The starting design is a nanobody of 112 residues, modelled against a Rieske domain-containing protein from Chloroflexota, or possibly one domain of it. All structures and binding effects here are computed, not measured.

Target sequence: MASYNTVSIDLGPLSDFAKLPAPVEVRGWSYFLAQSRKGVYQLLSNVCPHRASPIVDWNGVFMCPDHGWRFEYTEGVCVNGPNARMVGFPVAVEDGRLIAELPDDFGPNAES

Starting nanobody: EVQLVESGGGLVQAGGSLRLSCVASGITIDDYVIAWYRQPPGNERDWVATIYGDLTFYADSVKGRFTVSRDNAKNTLYLQMNSLEPEDTATYYCWDKYDRIWGQGTLVTVSS

Folding the sequences together gives this model.
Amino acid sequence: MASYNTVSIDLGPLSDFAKLPAPVEVRGWSYFLAQSRKGVYQLLSNVCPHRASPIVDWNGVFMCPDHGWRFEYTEGVCVNGPNARMVGFPVAVEDGRLIAELPDDFGPNAES
Amino acid sequence: EVQLVESGGGLVQAGGSLRLSCVASGITIDDYVIAWYRQPPGNERDWVATIYGDLTFYADSVKGRFTVSRDNAKNTLYLQMNSLEPEDTATYYCWDKYDRIWGQGTLVTVSS
């Protein structure tokens, strides 16, 4: 289902993102830019889906330091526990630039 | 069509060992996150182990006794189970975390 209130945010040229996943800040909120195994880009929220703690990039995985859930780099799938995923937002490539579709208002992705 | 087929289950005495196999078709396991789960009699499925790239992850209850590995040429995931205990009695499943597909399971019974 498409979000009712979203905004398009230009993240810059794709060429600026030589290595993925890459940290990205948008309006003071933190994400990781990732590319799926099928080549689709998205912004993965750094807010842990379990406890809302900041997720960090650590030793080949994303990791929540509060409870140690780990998520793989391409789609944010939890690798060491229940069937959970990081929250992701779509990113399209338009004229060589990355364009993210993010909530216009606060979502589960609010960074404190 | 993605299919996962588990084998290698059986009856084993406590302290014994078994190796389970999960043969995948319709995907290349090297590109996927496939995990072992188990369902003890009368209980829910619990996560056991995951392999992701060169990283392995284990539930605390099996750490040090179980080893997950894969053979990419055979498109097969393995679970080596050592020092088996009666509490390890369960139907063991492999699970494709990306496509959310279960195998049919293989029964392991550990007698005292």

Residues are numbered sequentially along each chain, not by an antibody scheme. The binder sits mostly on target loops. In CDR1, Tyr32 rests against target Arg37. CDR2 lays Thr50, Tyr52 and Phe57 around target Val79, while framework Trp47 covers target Asn80 and Gly81. CDR3 spans target Arg37, Glu72, Glu75 and Val77, and brings its Arg100 near the like-charged target Arg85.

## Trial 1

Phe57→Trp enlarges a CDR2 ring that packs against target Arg70, Val79 and Asn80. In simulations of the complex, the variant is predicted to bind less favorably than the running best, here the starting design. It has no reliable pose, so contacts cannot explain the loss.

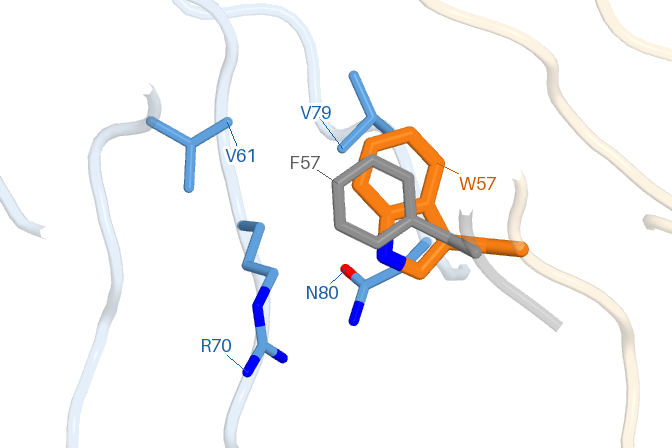
Phe57→Trp beside target Val61, Arg70, Val79 and Asn80, with the old side chain gray, the new one orange and target residues blue. Throughout, dashed lines are the polar contacts of just the one model drawn; only those that persist from model to model count as bonds in the text.

## Trial 2

Tyr32→Ile, Tyr52→Trp and Asp99→Glu come together. Tyr32 leans on target Arg37, with which Asp99 forms a salt bridge. Tyr52 packs on target Val61, Glu72 and Val79 and hydrogen-bonds to the Tyr73 backbone. Following these replacements, the complex shows impaired predicted binding. Its geometry is uncertain, and no single replacement can be blamed.

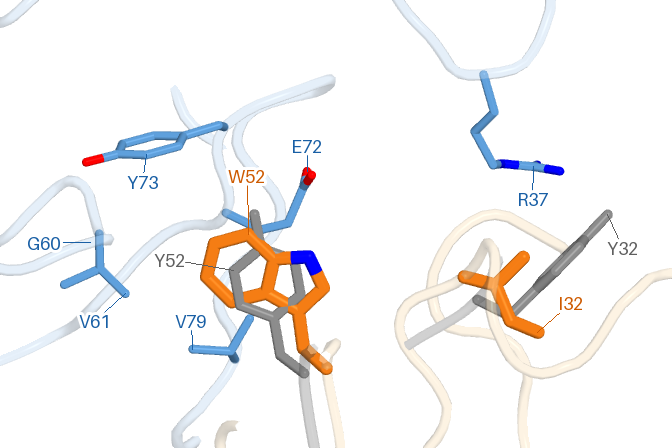
Tyr52→Trp and Tyr32→Ile with target Arg37, Val61, Glu72, Tyr73 and Val79.

## Trial 3

The replacements are Asp31→Asn, Leu55→Tyr and Tyr98→Arg. Asp31 grazes target Arg37, and Leu55 grazes target Asn59 to Val61. Tyr98 lies against target Arg37, Glu72, Glu75 and Val77, hydrogen-bonding to Glu72 and, through its backbone, to Arg85. Checked in silico, this looks like a downgrade. No dependable pose emerges, though extra positive charge near target Arg37 is a possible cause.

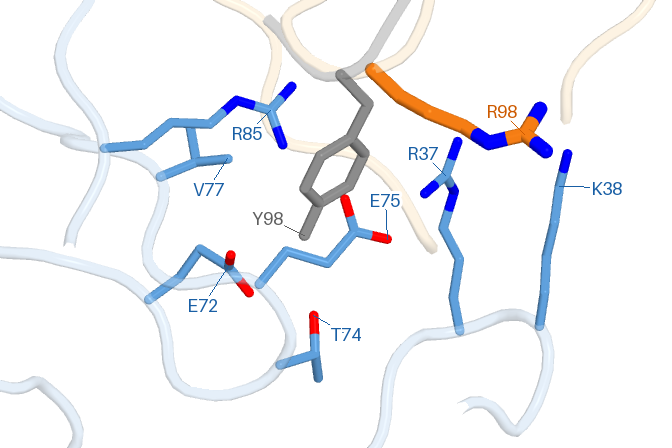
Tyr98→Arg, laid onto the earlier design's pose, near target Arg37, Glu72, Glu75 and Val77.

## Trial 4

Lys97→Leu replaces a CDR3 residue that packs on target Val77 and hydrogen-bonds to the Cys78 backbone. The variant is predicted to bind more favorably and becomes the running best.

Leu97 touches both target Val77 and Val79. A branched hydrocarbon probably suits these valines better than a charged side chain, which is costly to shield from water. The gain comes despite losing the Cys78 bond, Tyr52's contact with target Val79 and Tyr98's backbone bond to target Arg85.

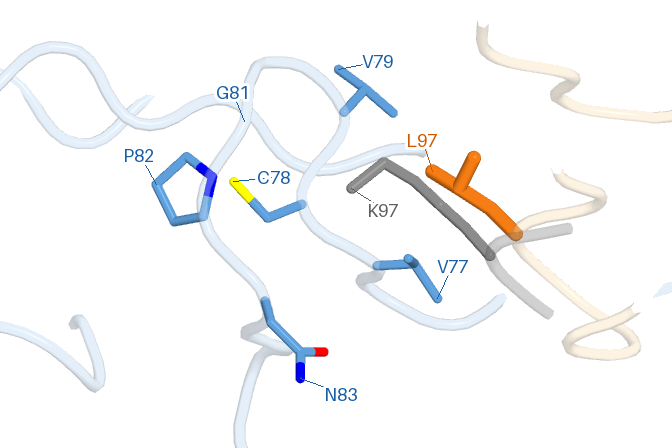
Lys97→Leu beside target Val77, Cys78 and Val79.

## Trial 5

Tyr52→Ile, Leu55→Tyr and Phe57→Trp reshape CDR2. Tyr52 meets target Val61, Glu72 and the Tyr73 backbone, Leu55 rests on target Gly60, and Phe57 covers target Arg70, Val79 and Asn80. Following these replacements, predicted binding is greatly impaired. The model finds no convincing placement. Isoleucine cannot make the tyrosine's hydrogen bond, which may contribute.

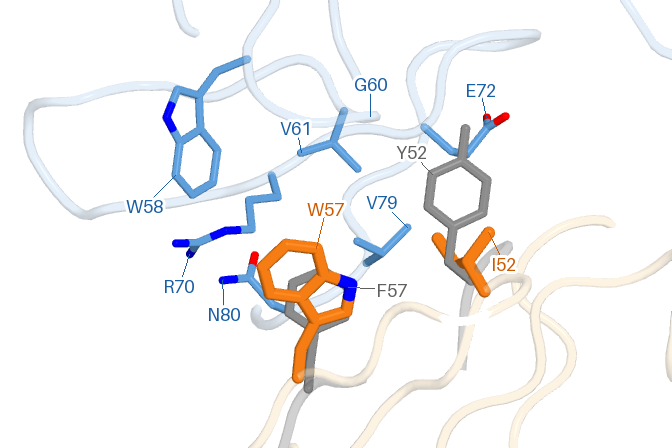
Phe57→Trp and Tyr52→Ile with target Val61, Arg70, Glu72, Val79 and Asn80.

## Trial 6

This trial combines Tyr32→Phe, Val33→Ile and Leu55→Phe. Tyr32 contacts target Arg37, Val33 brushes target Glu72 and Val79, and Leu55 contacts target Gly60. In silico, the combination looks like a downgrade.

Phe32 keeps target Arg37, Ile33 presses on target Glu72, and Phe55 extends to target Val61, but Leu97 loses target Val79. Added bulk may disturb that hydrophobic packing.

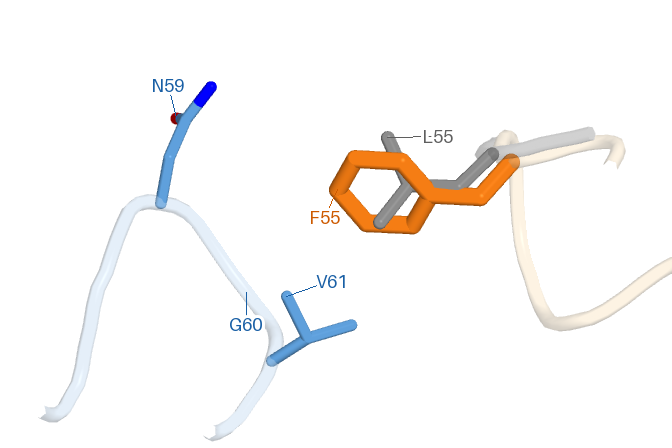
Leu55→Phe beside target Asn59, Gly60 and Val61.

## Trial 7

Tyr98→Asp removes a ring that packs on target Arg37, Glu72, Glu75 and Val77 and now hydrogen-bonds to Glu72 and Thr74. In simulations, the variant is predicted to bind less favorably than the running best.

Asp98 forms a salt bridge with target Arg37 but sits near the negative target Glu72. In this setting, the bridge apparently does not repay the repulsion and the lost packing and hydrogen bonds.

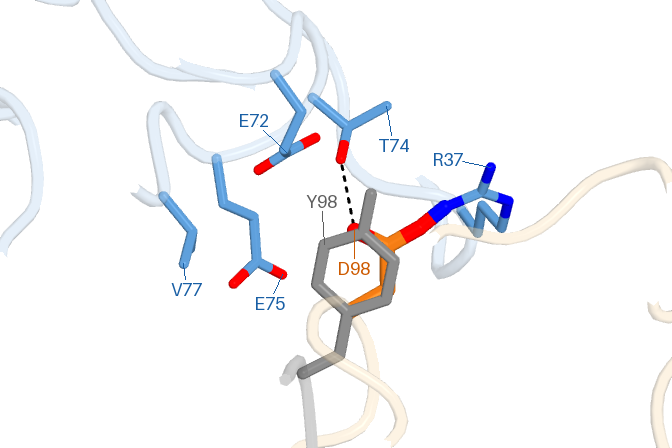
Tyr98→Asp among target Arg37, Glu72, Thr74, Glu75 and Val77.

## Trial 8

Val33→Tyr, Tyr98→Asn and Asp99→Lys are made together. Val33 skims target Glu72 and Val79, Tyr98 holds the broad contacts just described, and Asp99 now only grazes target Arg37. The complex shows severely impaired predicted binding. Without a trustworthy pose, crowding at position 33 and repulsion between Lys99 and target Arg37 remain guesses.

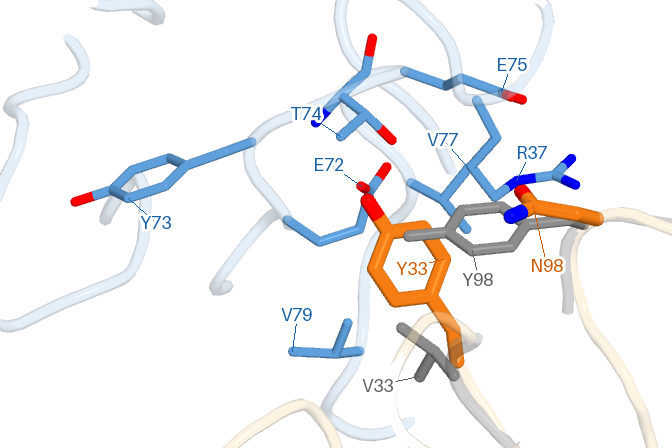
Tyr98→Asn and Val33→Tyr, laid onto the earlier design's pose, near target Arg37, Glu72, Val77 and Val79.

## Trial 9

Phe57→Trp returns alone, now alongside Leu97. The phenylalanine still lies on target Arg70, Val79 and Asn80. Checked in silico, the replacement looks like a downgrade. Trp57 keeps these partners and adds target Val61, so the contacts do not explain the result. Touching more of the target is no guarantee of a better prediction.

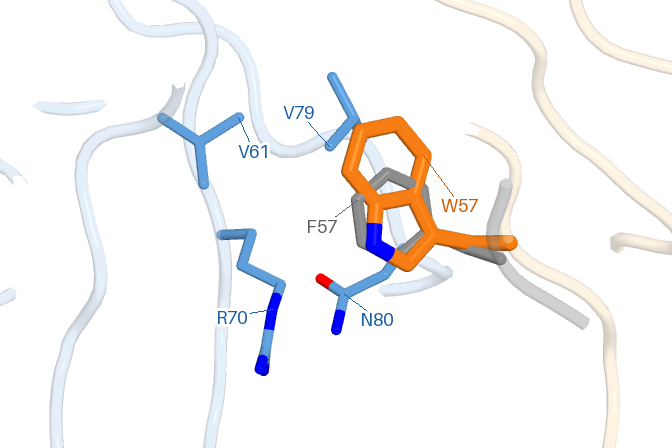
Phe57→Trp against target Val61, Arg70, Val79 and Asn80.

## Trial 10

The replacements are Val33→Ala, Leu55→Lys and Arg100→Lys. Val33 lightly touches target Glu72 and Val79, Leu55 packs on target Gly60, and Arg100 brushes target Asn83. The variant's computed binding is more favorable, and all three replacements enter the running best.

Lys55 hydrogen-bonds to the target's Asn59 backbone and lies along Gly60 and Val61. Ala33 barely reaches target Val79, and Lys100 barely reaches target Arg85. Elsewhere, Asp96 and Asp99 gain salt bridges to target Arg37, while Tyr98 loses its bond to target Thr74. The new polar contacts plausibly help, but the credit cannot be divided.

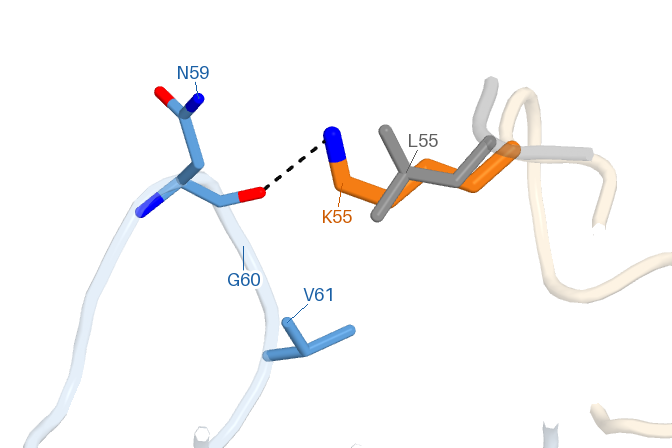
Leu55→Lys beside target Asn59, Gly60 and Val61.

## Trial 11

Ile34→Gln joins Phe57→Trp and Tyr98→Asp. Ile34 has no stable target contact. Phe57 covers target Arg70, Val79 and Asn80, and Tyr98 spans target Arg37, Glu72, Glu75 and Val77, hydrogen-bonding to Glu72. Following these replacements, predicted binding improves, and this becomes the running best.

Gln34 only grazes target Arg37, and Trp57 adds target Val61. Asp98 packs on target Ser36 and Arg37 and hydrogen-bonds to the Arg37 backbone and Thr74, though it remains near the acidic Glu72 and Glu75. Binder Ile27 and the Thr28 backbone now engage target Arg37, Ala33 meets target Glu72, and Lys55 leaves target Gly60.

Trp57 and Asp98 each fared worse alone in earlier backgrounds, so their value appears to depend on their neighbors, perhaps through a closer fit around target Arg37. Gln34 is never tested alone.

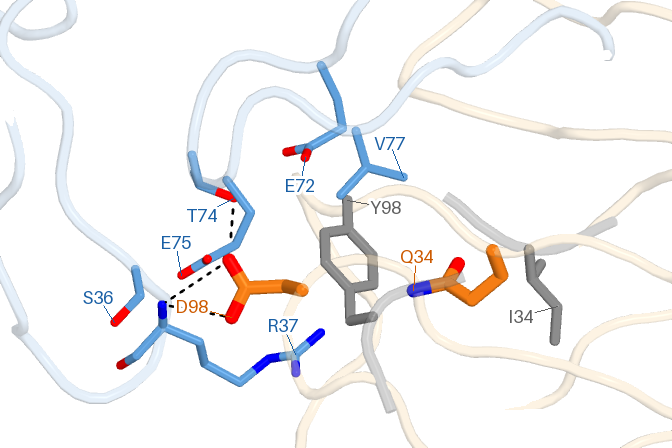
Tyr98→Asp and Ile34→Gln with target Ser36, Arg37, Glu72, Thr74 and Glu75.

## Trial 12

Tyr32→Gly removes a side chain that now packs on target Arg37 and Thr74. In silico, this looks like a major downgrade, with no settled pose. Since the replacement stands alone, the tyrosine evidently matters. Glycine offers no packing surface and may also loosen CDR1.

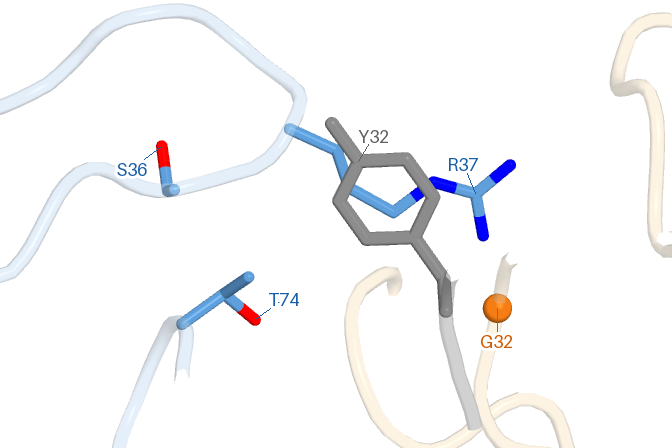
Tyr32→Gly beside target Ser36, Arg37 and Thr74.

## Trial 13

Lys55→Arg, Asp99→Arg and Lys100→Arg come together. Lys55 packs on target Asn59 and bonds to its backbone. Asp99 forms salt bridges with target Arg37 and Lys38, while Lys100 pairs with target Glu75 near Arg85. The variant is predicted to bind far less favorably than the running best. Its placement is unresolved, but reversing the charge at 99, opposite basic target residues, is a likely contributor.

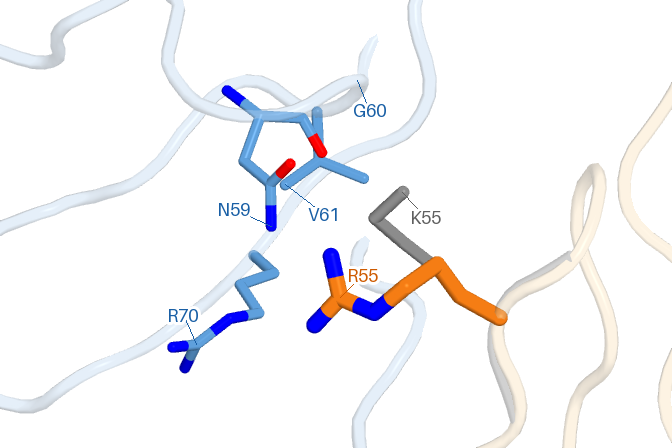
Lys55→Arg, laid onto the earlier design's pose, near target Asn59, Gly60, Val61 and Arg70.

## Trial 14

Ile29→Phe, Tyr32→Phe and Asp96→Pro all border target Arg37. Ile29 brushes it, Tyr32 packs on it and target Thr74, and Asp96 forms a salt bridge with it. Following these replacements, predicted binding is sharply impaired, and no clear pose remains. Proline removes the charge and restricts the backbone, though either phenylalanine could also be responsible.

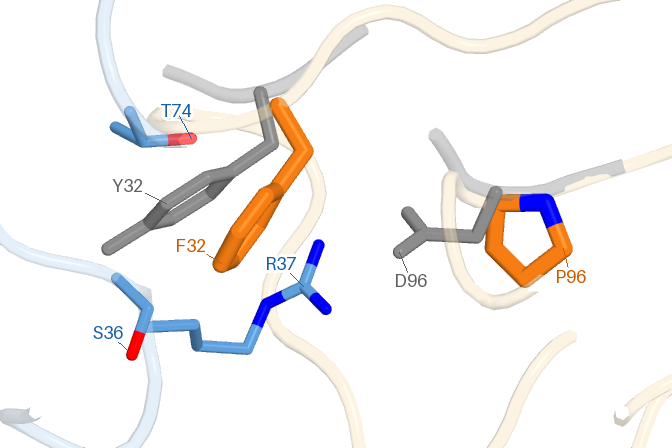
Tyr32→Phe and Asp96→Pro, laid onto the earlier design's pose, near target Ser36, Arg37 and Thr74.

## Trial 15

This trial makes Ile27→Trp, Lys55→Gln and Trp57→Met. Ile27 rests on target Arg37, Lys55 holds target Asn59, and Trp57 covers target Val61, Arg70, Val79 and Asn80. Checked in silico, it looks like a large downgrade. The model cannot place the variant reliably. Flexible methionine may be a poor substitute for a broad ring, but that is not isolated.

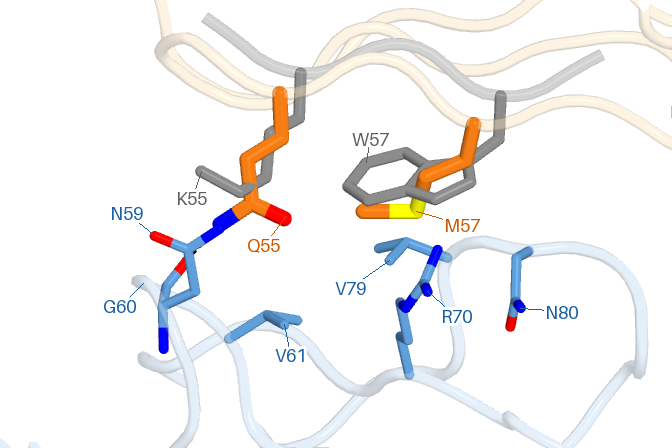
Trp57→Met and Lys55→Gln with target Asn59, Val61, Arg70, Val79 and Asn80.

## Trial 16

The replacements are Ala33→Val, Tyr52→Leu and Asp96→Tyr. Ala33 touches target Glu72, Tyr52 meets target Val61, Glu72 and the Tyr73 backbone, and Asp96 pairs with target Arg37. In simulations, the variant is predicted to bind much less favorably than the running best.

Val33 adds target Val79, but Leu52 only skims target Val61 and Glu72, and Tyr96 makes no lasting contact. Ile27 and Thr28 release target Arg37, and Lys55 stops packing on target Asn59. Asp30 gains a salt bridge to target Arg37, and Tyr32 gains packing and a hydrogen bond with target Glu72, apparently too little to offset the losses.

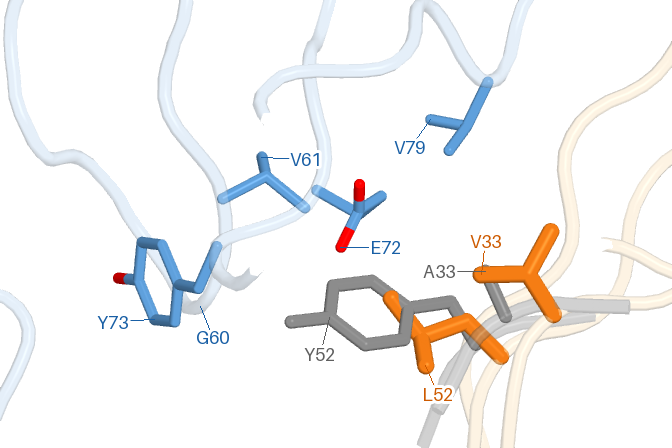
Tyr52→Leu and Ala33→Val with target Val61, Glu72, Tyr73 and Val79.

## Trial 17

Asp98→His replaces the residue that packs on target Ser36 and Arg37 and bonds to the Arg37 backbone and Thr74, close to the acidic Glu72 and Glu75. The complex shows impaired predicted binding.

His98 packs on target Arg37 and Glu72 and hydrogen-bonds to Thr74 and Glu75, but gives up Ser36 and the backbone bond. Ala33 and Leu97 lose target Glu72, and Lys55 shifts from target Asn59 toward Gly60 and Val61. Here, aspartate's compact fit seems to matter more than relieving repulsion.

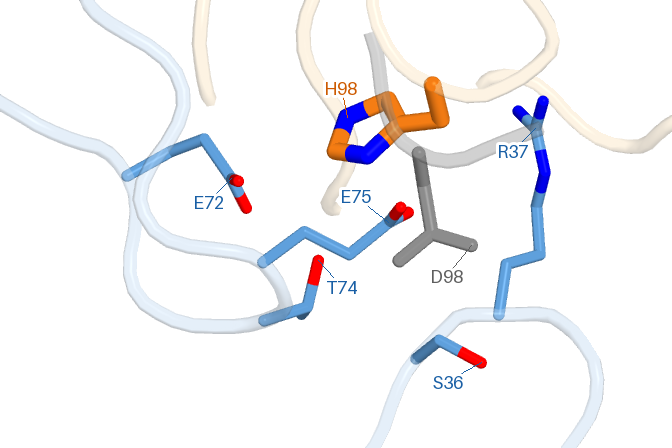
Asp98→His among target Ser36, Arg37, Glu72, Thr74 and Glu75.

## Trial 18

Tyr32→Gly, Trp57→Phe and Asp98→Glu are combined. Tyr32 contacts target Arg37 and Thr74, Trp57 spans target Val61, Arg70, Val79 and Asn80, and Asp98 sits against target Ser36, Arg37 and Thr74. In silico, this looks like a steep downgrade.

Gly32 scarcely touches target Arg37, and Phe57 loses target Val61. Glu98 keeps the hydrogen bonds and adds a salt bridge to target Arg37, but packs against the like-charged Glu75. Ile27 loses target Arg37, and Ala33 and Leu97 lose target Glu72. Gly32 alone was very unfavorable, so it could explain much of this.

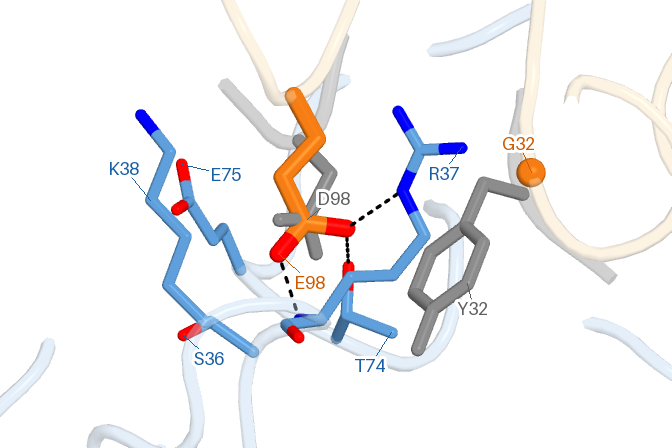
Asp98→Glu and Tyr32→Gly with target Ser36, Arg37, Thr74 and Glu75.

## The best design and what the target favors

The overall best is the trial 11 design, carrying Val33→Ala, Ile34→Gln, Leu55→Lys, Phe57→Trp, Lys97→Leu, Tyr98→Asp and Arg100→Lys. It is predicted to bind far better than the start, with moderate confidence in the modelled interface.

Final nanobody: EVQLVESGGGLVQAGGSLRLSCVASGITIDDYAQAWYRQPPGNERDWVATIYGDKTWYADSVKGRFTVSRDNAKNTLYLQMNSLEPEDTATYYCWDLDDKIWGQGTLVTVSS

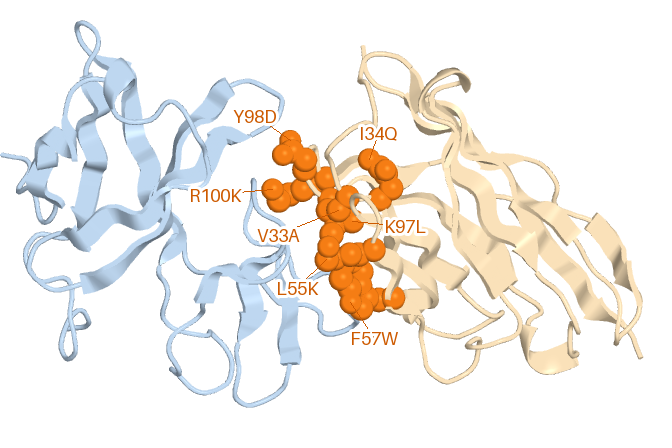
The whole final complex, with the target pale blue, the binder pale orange and side chains that differ from the start as orange spheres.

The predictions favor surrounding target Arg37 with acidic side chains at binder positions 96 and 99 and packing from Ile27 and Tyr32. Against target Val77 and Val79, they favor a hydrophobic residue at 97, where leucine is the only gain isolated by a single replacement.

In CDR2, the favored design keeps Tyr52 to reach the target's Tyr73 backbone, Lys55 to reach its Asn59 backbone, and an aromatic ring at 57 over its Arg70, Val79 and Asn80. Framework Trp47 and CDR2 Thr50 also contribute contacts but are never varied. Small Ala33, Trp57 and Asp98 are supported only in combination, and the last two are unfavorable when introduced alone.

The predictions argue most clearly against glycine at 32. Variants that enlarge position 33, replace Tyr52, remove the acid at 96 or put positive charge at 98 or 99 also fare worse, though always alongside other replacements.